Interviewer: The target is a glutaredoxin domain-containing protein from Marinococcus: MNYEVQIFTQPNCSSCAKVKGWFQENRISYIEKDIVNDPQANQEFGALNEKFVPITIITADDKRHQVVGPNLKKIKTIVTATGISGQSH

The starting binder is a nanobody, numbered sequentially along its chain: EVQLVESGGGLVQTGDSLRLSCAASGSLSGFYEMAWFRQAPGKQRELVARVFDDGNTYYADFAKVRFTISRDTAKQTVYLQMSSLRPEDTAVYYCAVLDDDGLYWGQGTQVTVSS

In silico complex, binder last:
């Protein structure tokens, strides 16, 4: 099963911590993209044309899903539909 | 449906203070955070301040000293106290709310600071 989760974050961001915490609780690996401390992450964030972290990007089955903010309901729906957590069975 | 109503904007002079308010109508889902953004003519919308669900705050560098964000959880209302206003603070100020269902924007309130 081929997937990737990226979470764009910044320091001292409670909403970012909630999103990271959800993936951690569900044992789903993610790549953290700190837009303040990582210049490459900052550049990638600029290309998203978004003004608000966290931004969660889930790529599965060659489809890219983008979630703005700490919208855990939408994140859970995507994860369930794509089977990333292995709970689809 | 959640609607955001901003108030408190207006025309003021350099050095004045203003307090912006934004009330969310309707039921917000789960936890939520509230924020203020602003957009000056010909510029991109930029963050001013955020107040998170746990009460923590975050400020843009230009706002850290002169602006204070606060919330009244019982009223689903966020405030922005602006002090020592300068002409460069002239912008439309937007309230934003993020909850478990999505991101909601207000219509904006104009703040104009004359020299």
């Amino acid at each position: 099963m081929n997937y990737e989760v990226q979470i764009f974050t910044q320091p001292n961001c409670s909403s970012c911590a909630k999103v990271k915490g959800w993936f951690q609780e569900n044992r789903i690996s993610y790549i953290e993209k700190d837009i303040v401390n990582d210049p490459q992450a900052n550049q990638e964030f600029g290309a998203l044309n978004e003004k608000f972290v966290p931004i969660t990007i889930i790529t599965a089955d060659d489809k890219r899903h983008q979630v703005v903010g700490p919208n855990l309901k939408k994140i859970k729906t995507i994860v369930t539909a794509t089977g990333i957590s292995g709970q689809s069975h | 449906e959640v609607q955001l109503v901003e108030s408190g904007g207006g025309l003021v002079q350099t050095g004045d203070s203003l307090r912006l308010s934004c009330a969310a109508s309707g039921s917000l889902s789960g936890f939520y955070e509230m924020a203020w953004f602003r957009q000056a003519p010909g510029k991109q919308r930029e963050l001013v301040a955020r107040v998170f669900d746990d009460g923590n705050t975050y400020y843009a560098d230009f706002a850290k000293v002169r602006f204070t964000i606060s919330r009244d959880t019982a009223k689903q209302t966020v405030y922005l106290q602006m002090s020592s206003l300068r002409p460069e603070d002239t912008a439309v100020y937007y309230c934003a709310v993020l909850d478990d269902d999505g991101l909601y924007w207000g219509q904006g309130t104009q703040v104009t600071v004359s020299s």

Where do they meet?

Designer: Binder Phe52 lies against target Cys13, Ser14 and Ser15, where a loop enters a helix. The target has its own Phe52, on a loop surrounded by binder Glu33, Ala35, Phe37, Arg50 and Leu98, while CDR3 reaches target Gly69, Pro70, Asn71 and Lys73. All structures and outcomes here are computed, not measured.

Interviewer: What happens with p.Phe31Leu, p.Phe52Thr and p.Asp101Glu, one in each CDR?

Designer: Predicted affinity falls. Originally, binder Phe31 touches target Lys18 and Pro70, binder Phe52 covers the helix start, and binder Asp101 pairs with target Lys73. Losing two rings may cost packing, but the variant has no reliable pose, and no single substitution can be blamed.

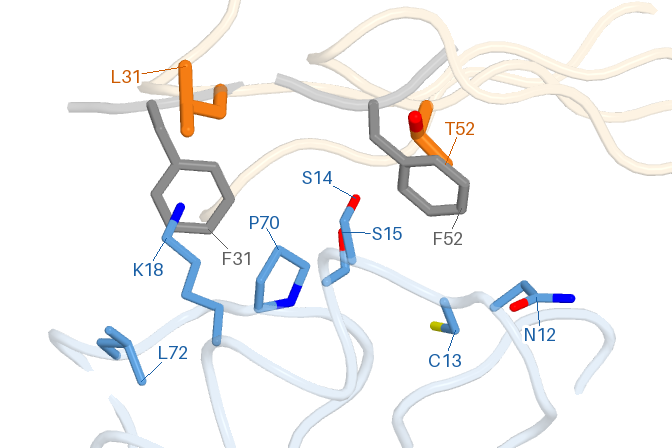
Substitutions p.Phe52Thr and p.Phe31Leu, old side chains gray and new orange, with target residues including Cys13, Lys18 and Pro70 in blue. The close-ups each come from a single predicted structure, whose polar contacts are dashed; the description keeps to bonds found in a majority of the models.

Interviewer: And p.Asn56Gln in CDR2?

Designer: It is predicted to be neutral, so Asn56 stays. Asparagine grazes target Ser14, and glutamine finds no lasting partner. The pose shifts, engaging binder Tyr32 with the target helix while other CDR1 contacts disappear.

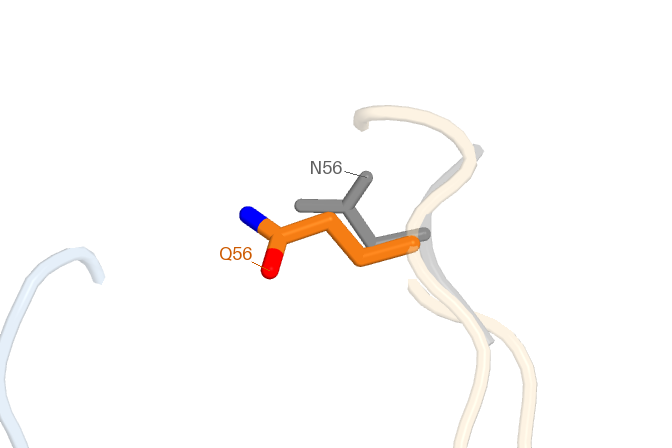
Substitution p.Asn56Gln, with the old binder overlaid on the new pose.

Interviewer: What about p.Phe52His in CDR2?

Designer: It comes out behind in the prediction. Histidine cannot be placed with confidence; its smaller, more polar ring may cover target Cys13 to Ser15 less well.

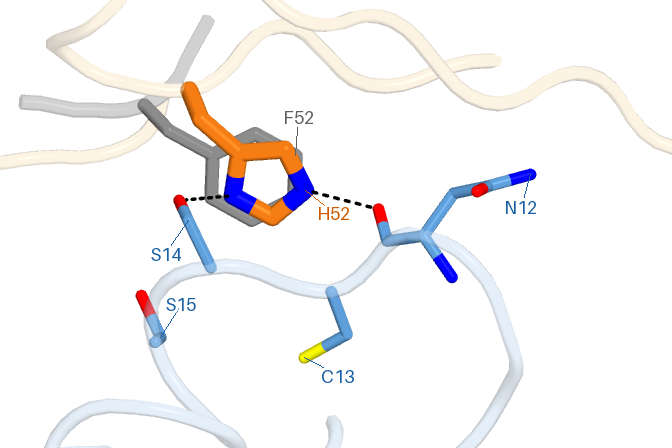
Substitution p.Phe52His beside target Asn12 to Ser15.

Interviewer: How does p.Phe52Leu fare with p.Leu98Gln and p.Gly102His in CDR3?

Designer: The combination is expected to reduce affinity, and its pose is uncertain. It removes the binder's ring at position 52, makes the side chain against target Phe52, Gly69 and Pro70 polar, and adds bulk near target Asn71. Any of these could matter.

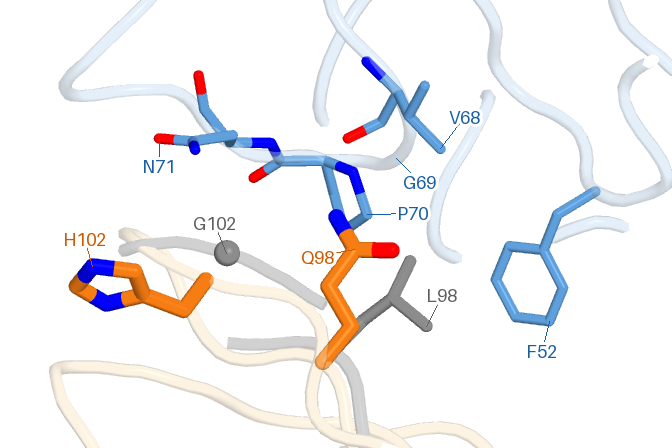
Substitutions p.Leu98Gln and p.Gly102His overlaid on the earlier pose, near target Phe52, Pro70 and Asn71.

Interviewer: What of p.Glu33Gln, p.Tyr58Trp and p.Leu103Pro, spanning the three CDRs?

Designer: Predicted affinity rises sharply, making this the best design so far. Binder Gln33 still touches target Phe52, but hydrogen-bonds to the target Val53 backbone where glutamate bonded to target Ser15. Binder Trp58 meets target Val36, whereas tyrosine met target Gln10. Binder Pro103 rests on target Phe52, where leucine had no stable contact.

Binder Arg50 also leaves target Phe52 and Val53 to bond with target Gln10 and the Lys51 backbone. Better nonpolar packing and rearranged hydrogen bonds plausibly help, though the trial cannot apportion credit.

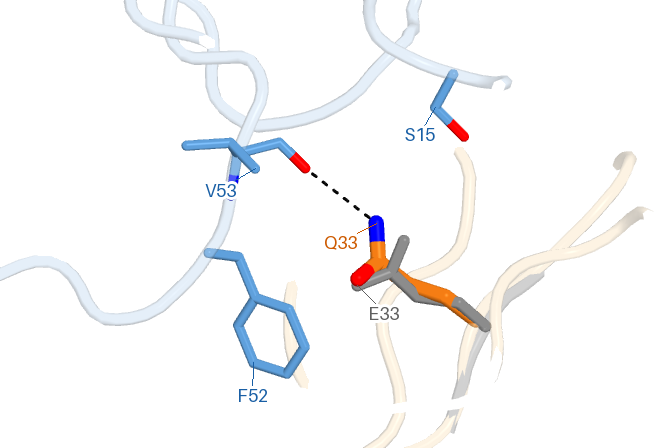
Substitution p.Glu33Gln near target Ser15, Phe52 and Val53, with the old binder overlaid on the new pose.

Interviewer: On that design, what does p.Arg50His in CDR2 do?

Designer: It is predicted to be strongly deleterious, with no dependable pose. Histidine is probably too short to bridge target Gln10 and the Lys51 backbone as arginine does.

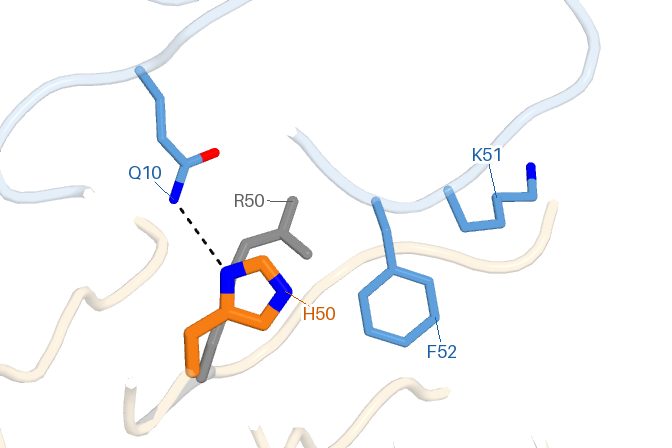
Substitution p.Arg50His near target Gln10, Lys51 and Phe52.

Interviewer: And p.Phe31Tyr in CDR1, with p.Phe52Leu and p.Trp58Leu in CDR2?

Designer: They come out far behind in the prediction. Beforehand, binder Phe31 only brushes target Lys18, while binder Phe52 covers target Gln10, Asn12 and Cys13, and binder Trp58 meets target Val36. Shrinking both CDR2 rings may strip away packing, but the effects are entangled and the pose unresolved.

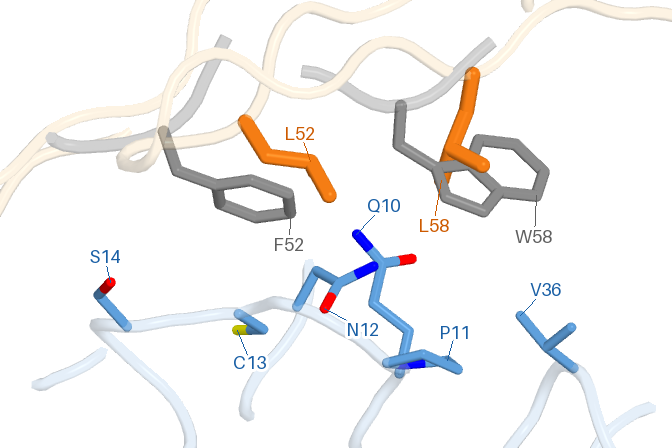
Substitutions p.Phe52Leu and p.Trp58Leu near target Gln10 to Ser14 and Val36.

Interviewer: What about p.Leu98Trp in CDR3?

Designer: Predicted affinity falls steeply. Leucine fits against target Phe52 and Gly69, and the bulky indole, which yields no convincing pose, probably overcrowds that space.

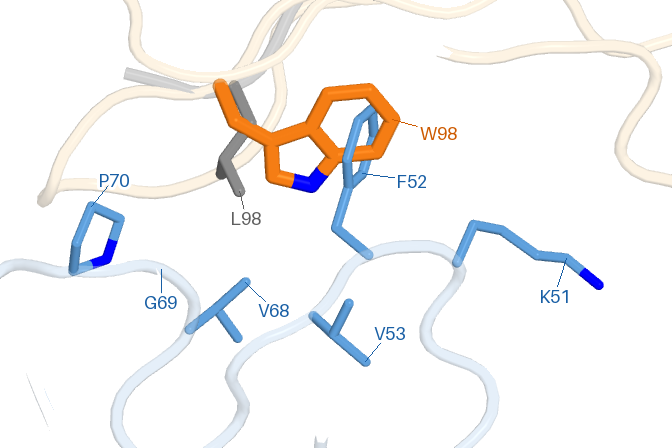
Substitution p.Leu98Trp overlaid on the earlier pose, near target Phe52 and Gly69.

Interviewer: And p.Pro103Phe, further along CDR3?

Designer: It is expected to reduce affinity greatly. Proline offers target Phe52 a compact surface and restricts the binder's backbone. Phenylalanine may sacrifice both features, though its placement is unclear.

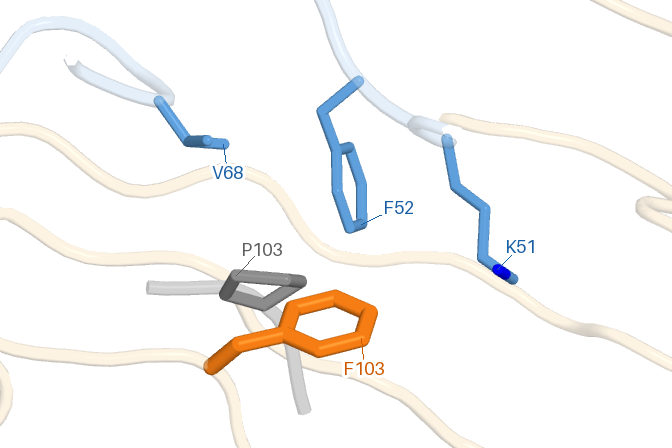
Substitution p.Pro103Phe near target Lys51, Phe52 and Val68.

Interviewer: What does p.Phe52Leu do alone?

Designer: It comes out far behind in the prediction, without a settled pose. Leucine is still hydrophobic, so the surface at target Gln10, Asn12 and Cys13 seems to prefer a broad, flat ring.

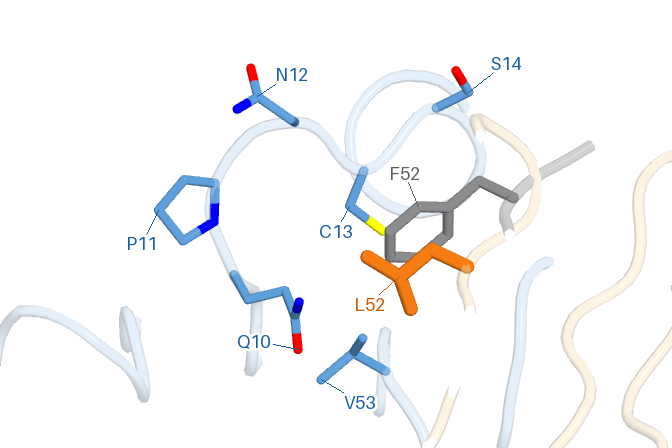
Substitution p.Phe52Leu near target Gln10, Asn12 and Cys13.

Interviewer: How about p.Asp54Phe in CDR2?

Designer: That is predicted to be highly deleterious. Aspartate sits against target Ser14, and a large nonpolar ring may suit this polar spot poorly. No trustworthy pose emerges to confirm that.

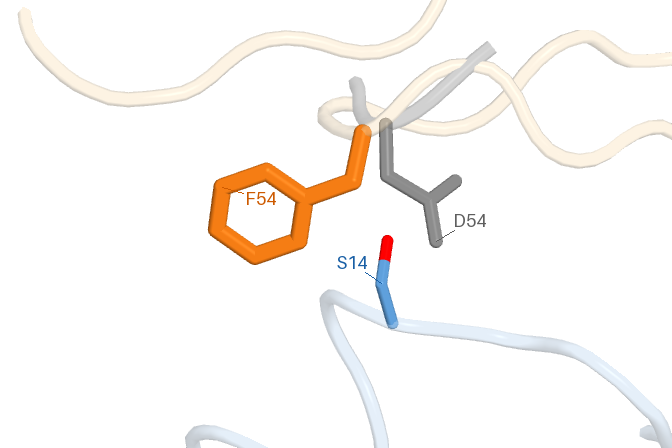
Substitution p.Asp54Phe beside target Ser14.

Interviewer: And p.Ser29Asp in CDR1?

Designer: Predicted affinity rises, and Asp29 is carried forward. Neither residue holds a target contact, so any effect seems indirect. Binder Tyr32 gains target Pro70 and binder Gln33 bonds to target Ser15, while binder Phe52 loses target Gln10 and binder Leu98 loses target Gly69. These exchanges do not clearly explain the gain.

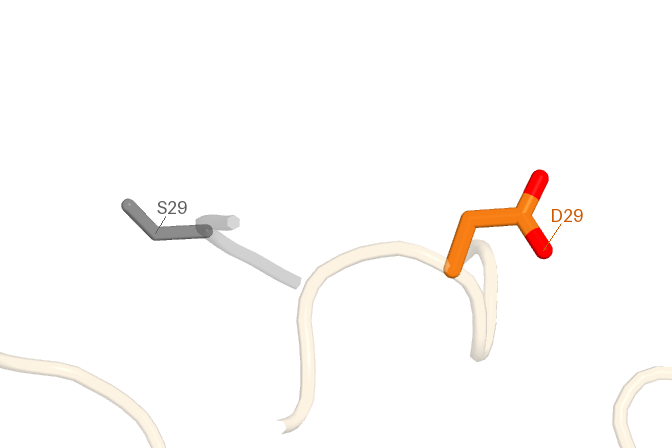
Substitution p.Ser29Asp, with the old binder overlaid on the new pose.

Interviewer: What follows from p.Gln33Asp in CDR1?

Designer: Predicted affinity drops a long way, and the pose becomes uncertain. Glutamine reaches target Ser15, Phe52 and the Val53 backbone. Aspartate is shorter and, like the original glutamate, is charged and lacks a side-chain hydrogen-bond donor, which may explain the loss.

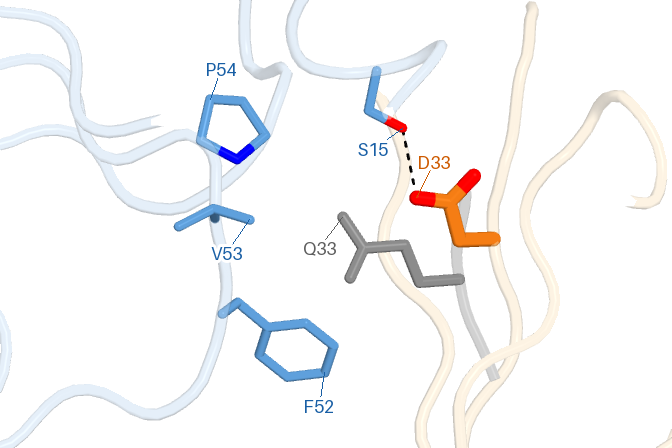
Substitution p.Gln33Asp near target Ser15, Phe52 and Val53.

Interviewer: And next door, p.Tyr32Phe?

Designer: It is expected to reduce affinity. Either ring touches target Pro70, but binder Gln33 loses its bond to target Ser15, so removing the hydroxyl may act indirectly.

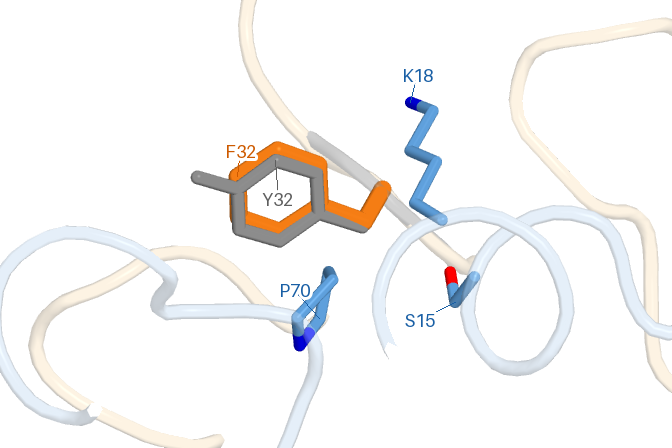
Substitution p.Tyr32Phe near target Ser15, Lys18 and Pro70.

Interviewer: What about p.Leu98Ala in CDR3?

Designer: It comes out ahead in the prediction and becomes the best design so far. Alanine still touches target Phe52, binder Ala35 joins it, and binder Tyr32 gains target Ser15 and Gly69. Hydrogen bonds to target Ser15, Lys51 and Asn71 are lost. The smaller side chain may let its neighbours settle closer, consistent with tryptophan's poor showing.

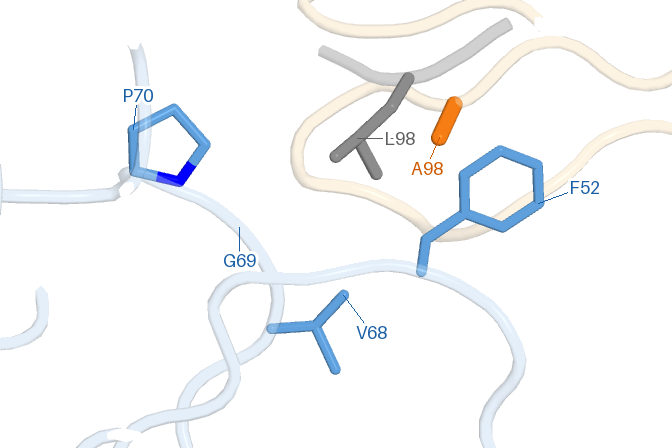
Substitution p.Leu98Ala near target Phe52, Gly69 and Pro70.

Interviewer: How does p.Tyr32Phe fare on this background?

Designer: Here it is predicted to be neutral, and tyrosine stays. Both rings cover target Ser15, Gly69 and Pro70, and binder Asp53 gains a bond to target Ser15. The hydroxyl may matter less because binder Gln33 has already lost its bond to that serine.

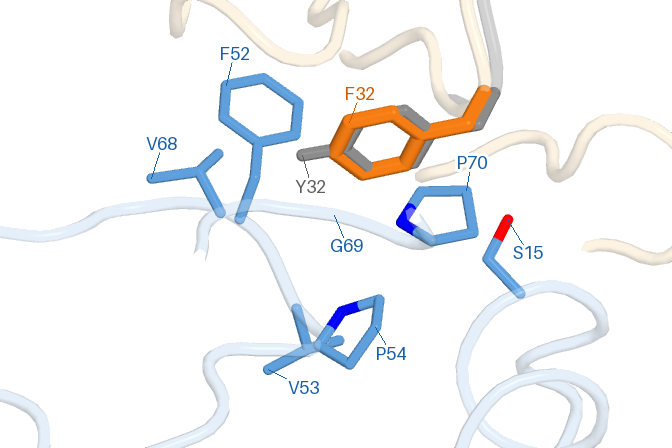
Substitution p.Tyr32Phe near target Ser15, Gly69 and Pro70.

Interviewer: And p.Asp53His and p.Asp54Gly in CDR2, with p.Asp100Thr in CDR3?

Designer: Predicted affinity falls. Binder Asp53 hydrogen-bonds to target Ser14 and forms a salt bridge with target Lys18; histidine merely skims that serine, and binder Gly54 loses hold of it. Binder Thr100 keeps target Asn71 and adds target Pro70, while binder Asn56 gains target Asn12. The lost helix contacts may outweigh these additions, but no substitution is isolated.

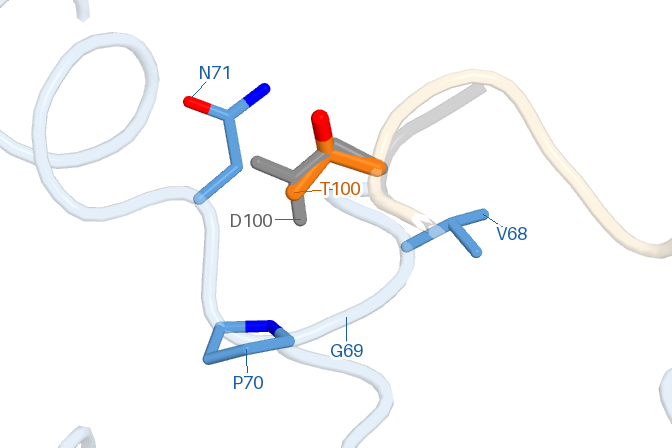
Substitution p.Asp100Thr near target Val68 to Asn71.

Interviewer: Which design is best overall?

Designer: The one carrying p.Ser29Asp, p.Glu33Gln, p.Tyr58Trp, p.Leu98Ala and p.Leu103Pro, with a confidently modelled interface and predicted affinity far above the start: EVQLVESGGGLVQTGDSLRLSCAASGSLDGFYQMAWFRQAPGKQRELVARVFDDGNTWYADFAKVRFTISRDTAKQTVYLQMSSLRPEDTAVYYCAVADDDGPYWGQGTQVTVSS

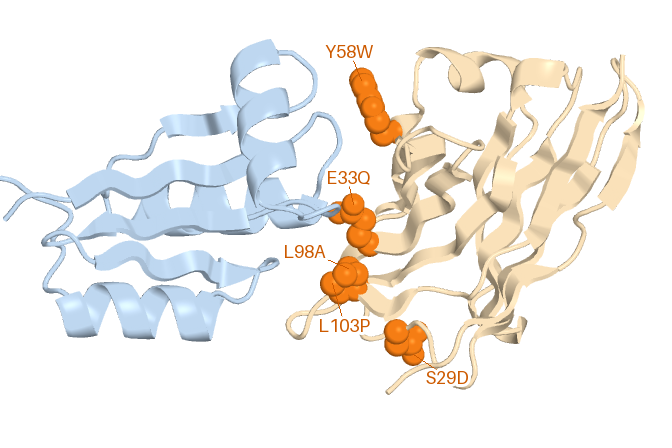
The final complex, target pale blue and binder pale orange, with side chains that differ from the start as orange spheres.

Interviewer: What does this target want from a binder?

Designer: The predictions favor enclosing target Phe52 with compact binder residues, Ala35, Ala96, Ala98 and Pro103, alongside framework Phe37. They favor long hydrogen-bond donors, binder Gln33 and Arg50, reaching the target backbone at Val53 and Lys51 respectively.

Aromatic rings cover the flanks: binder Phe52 on target Gln10, Asn12 and Cys13, binder Trp58 on target Gln10, Pro11 and Val36, and binder Tyr32 on target Ser15, Gly69 and Pro70. Binder Asp53 and Asp54 suit the helix bearing target Ser14 and Lys18, and binder Asp29 is favored without direct contact.

The predictions argue against large rings at binder positions 54, 98 and 103, shorter side chains at 33 and 50, and replacing the binder's Phe52.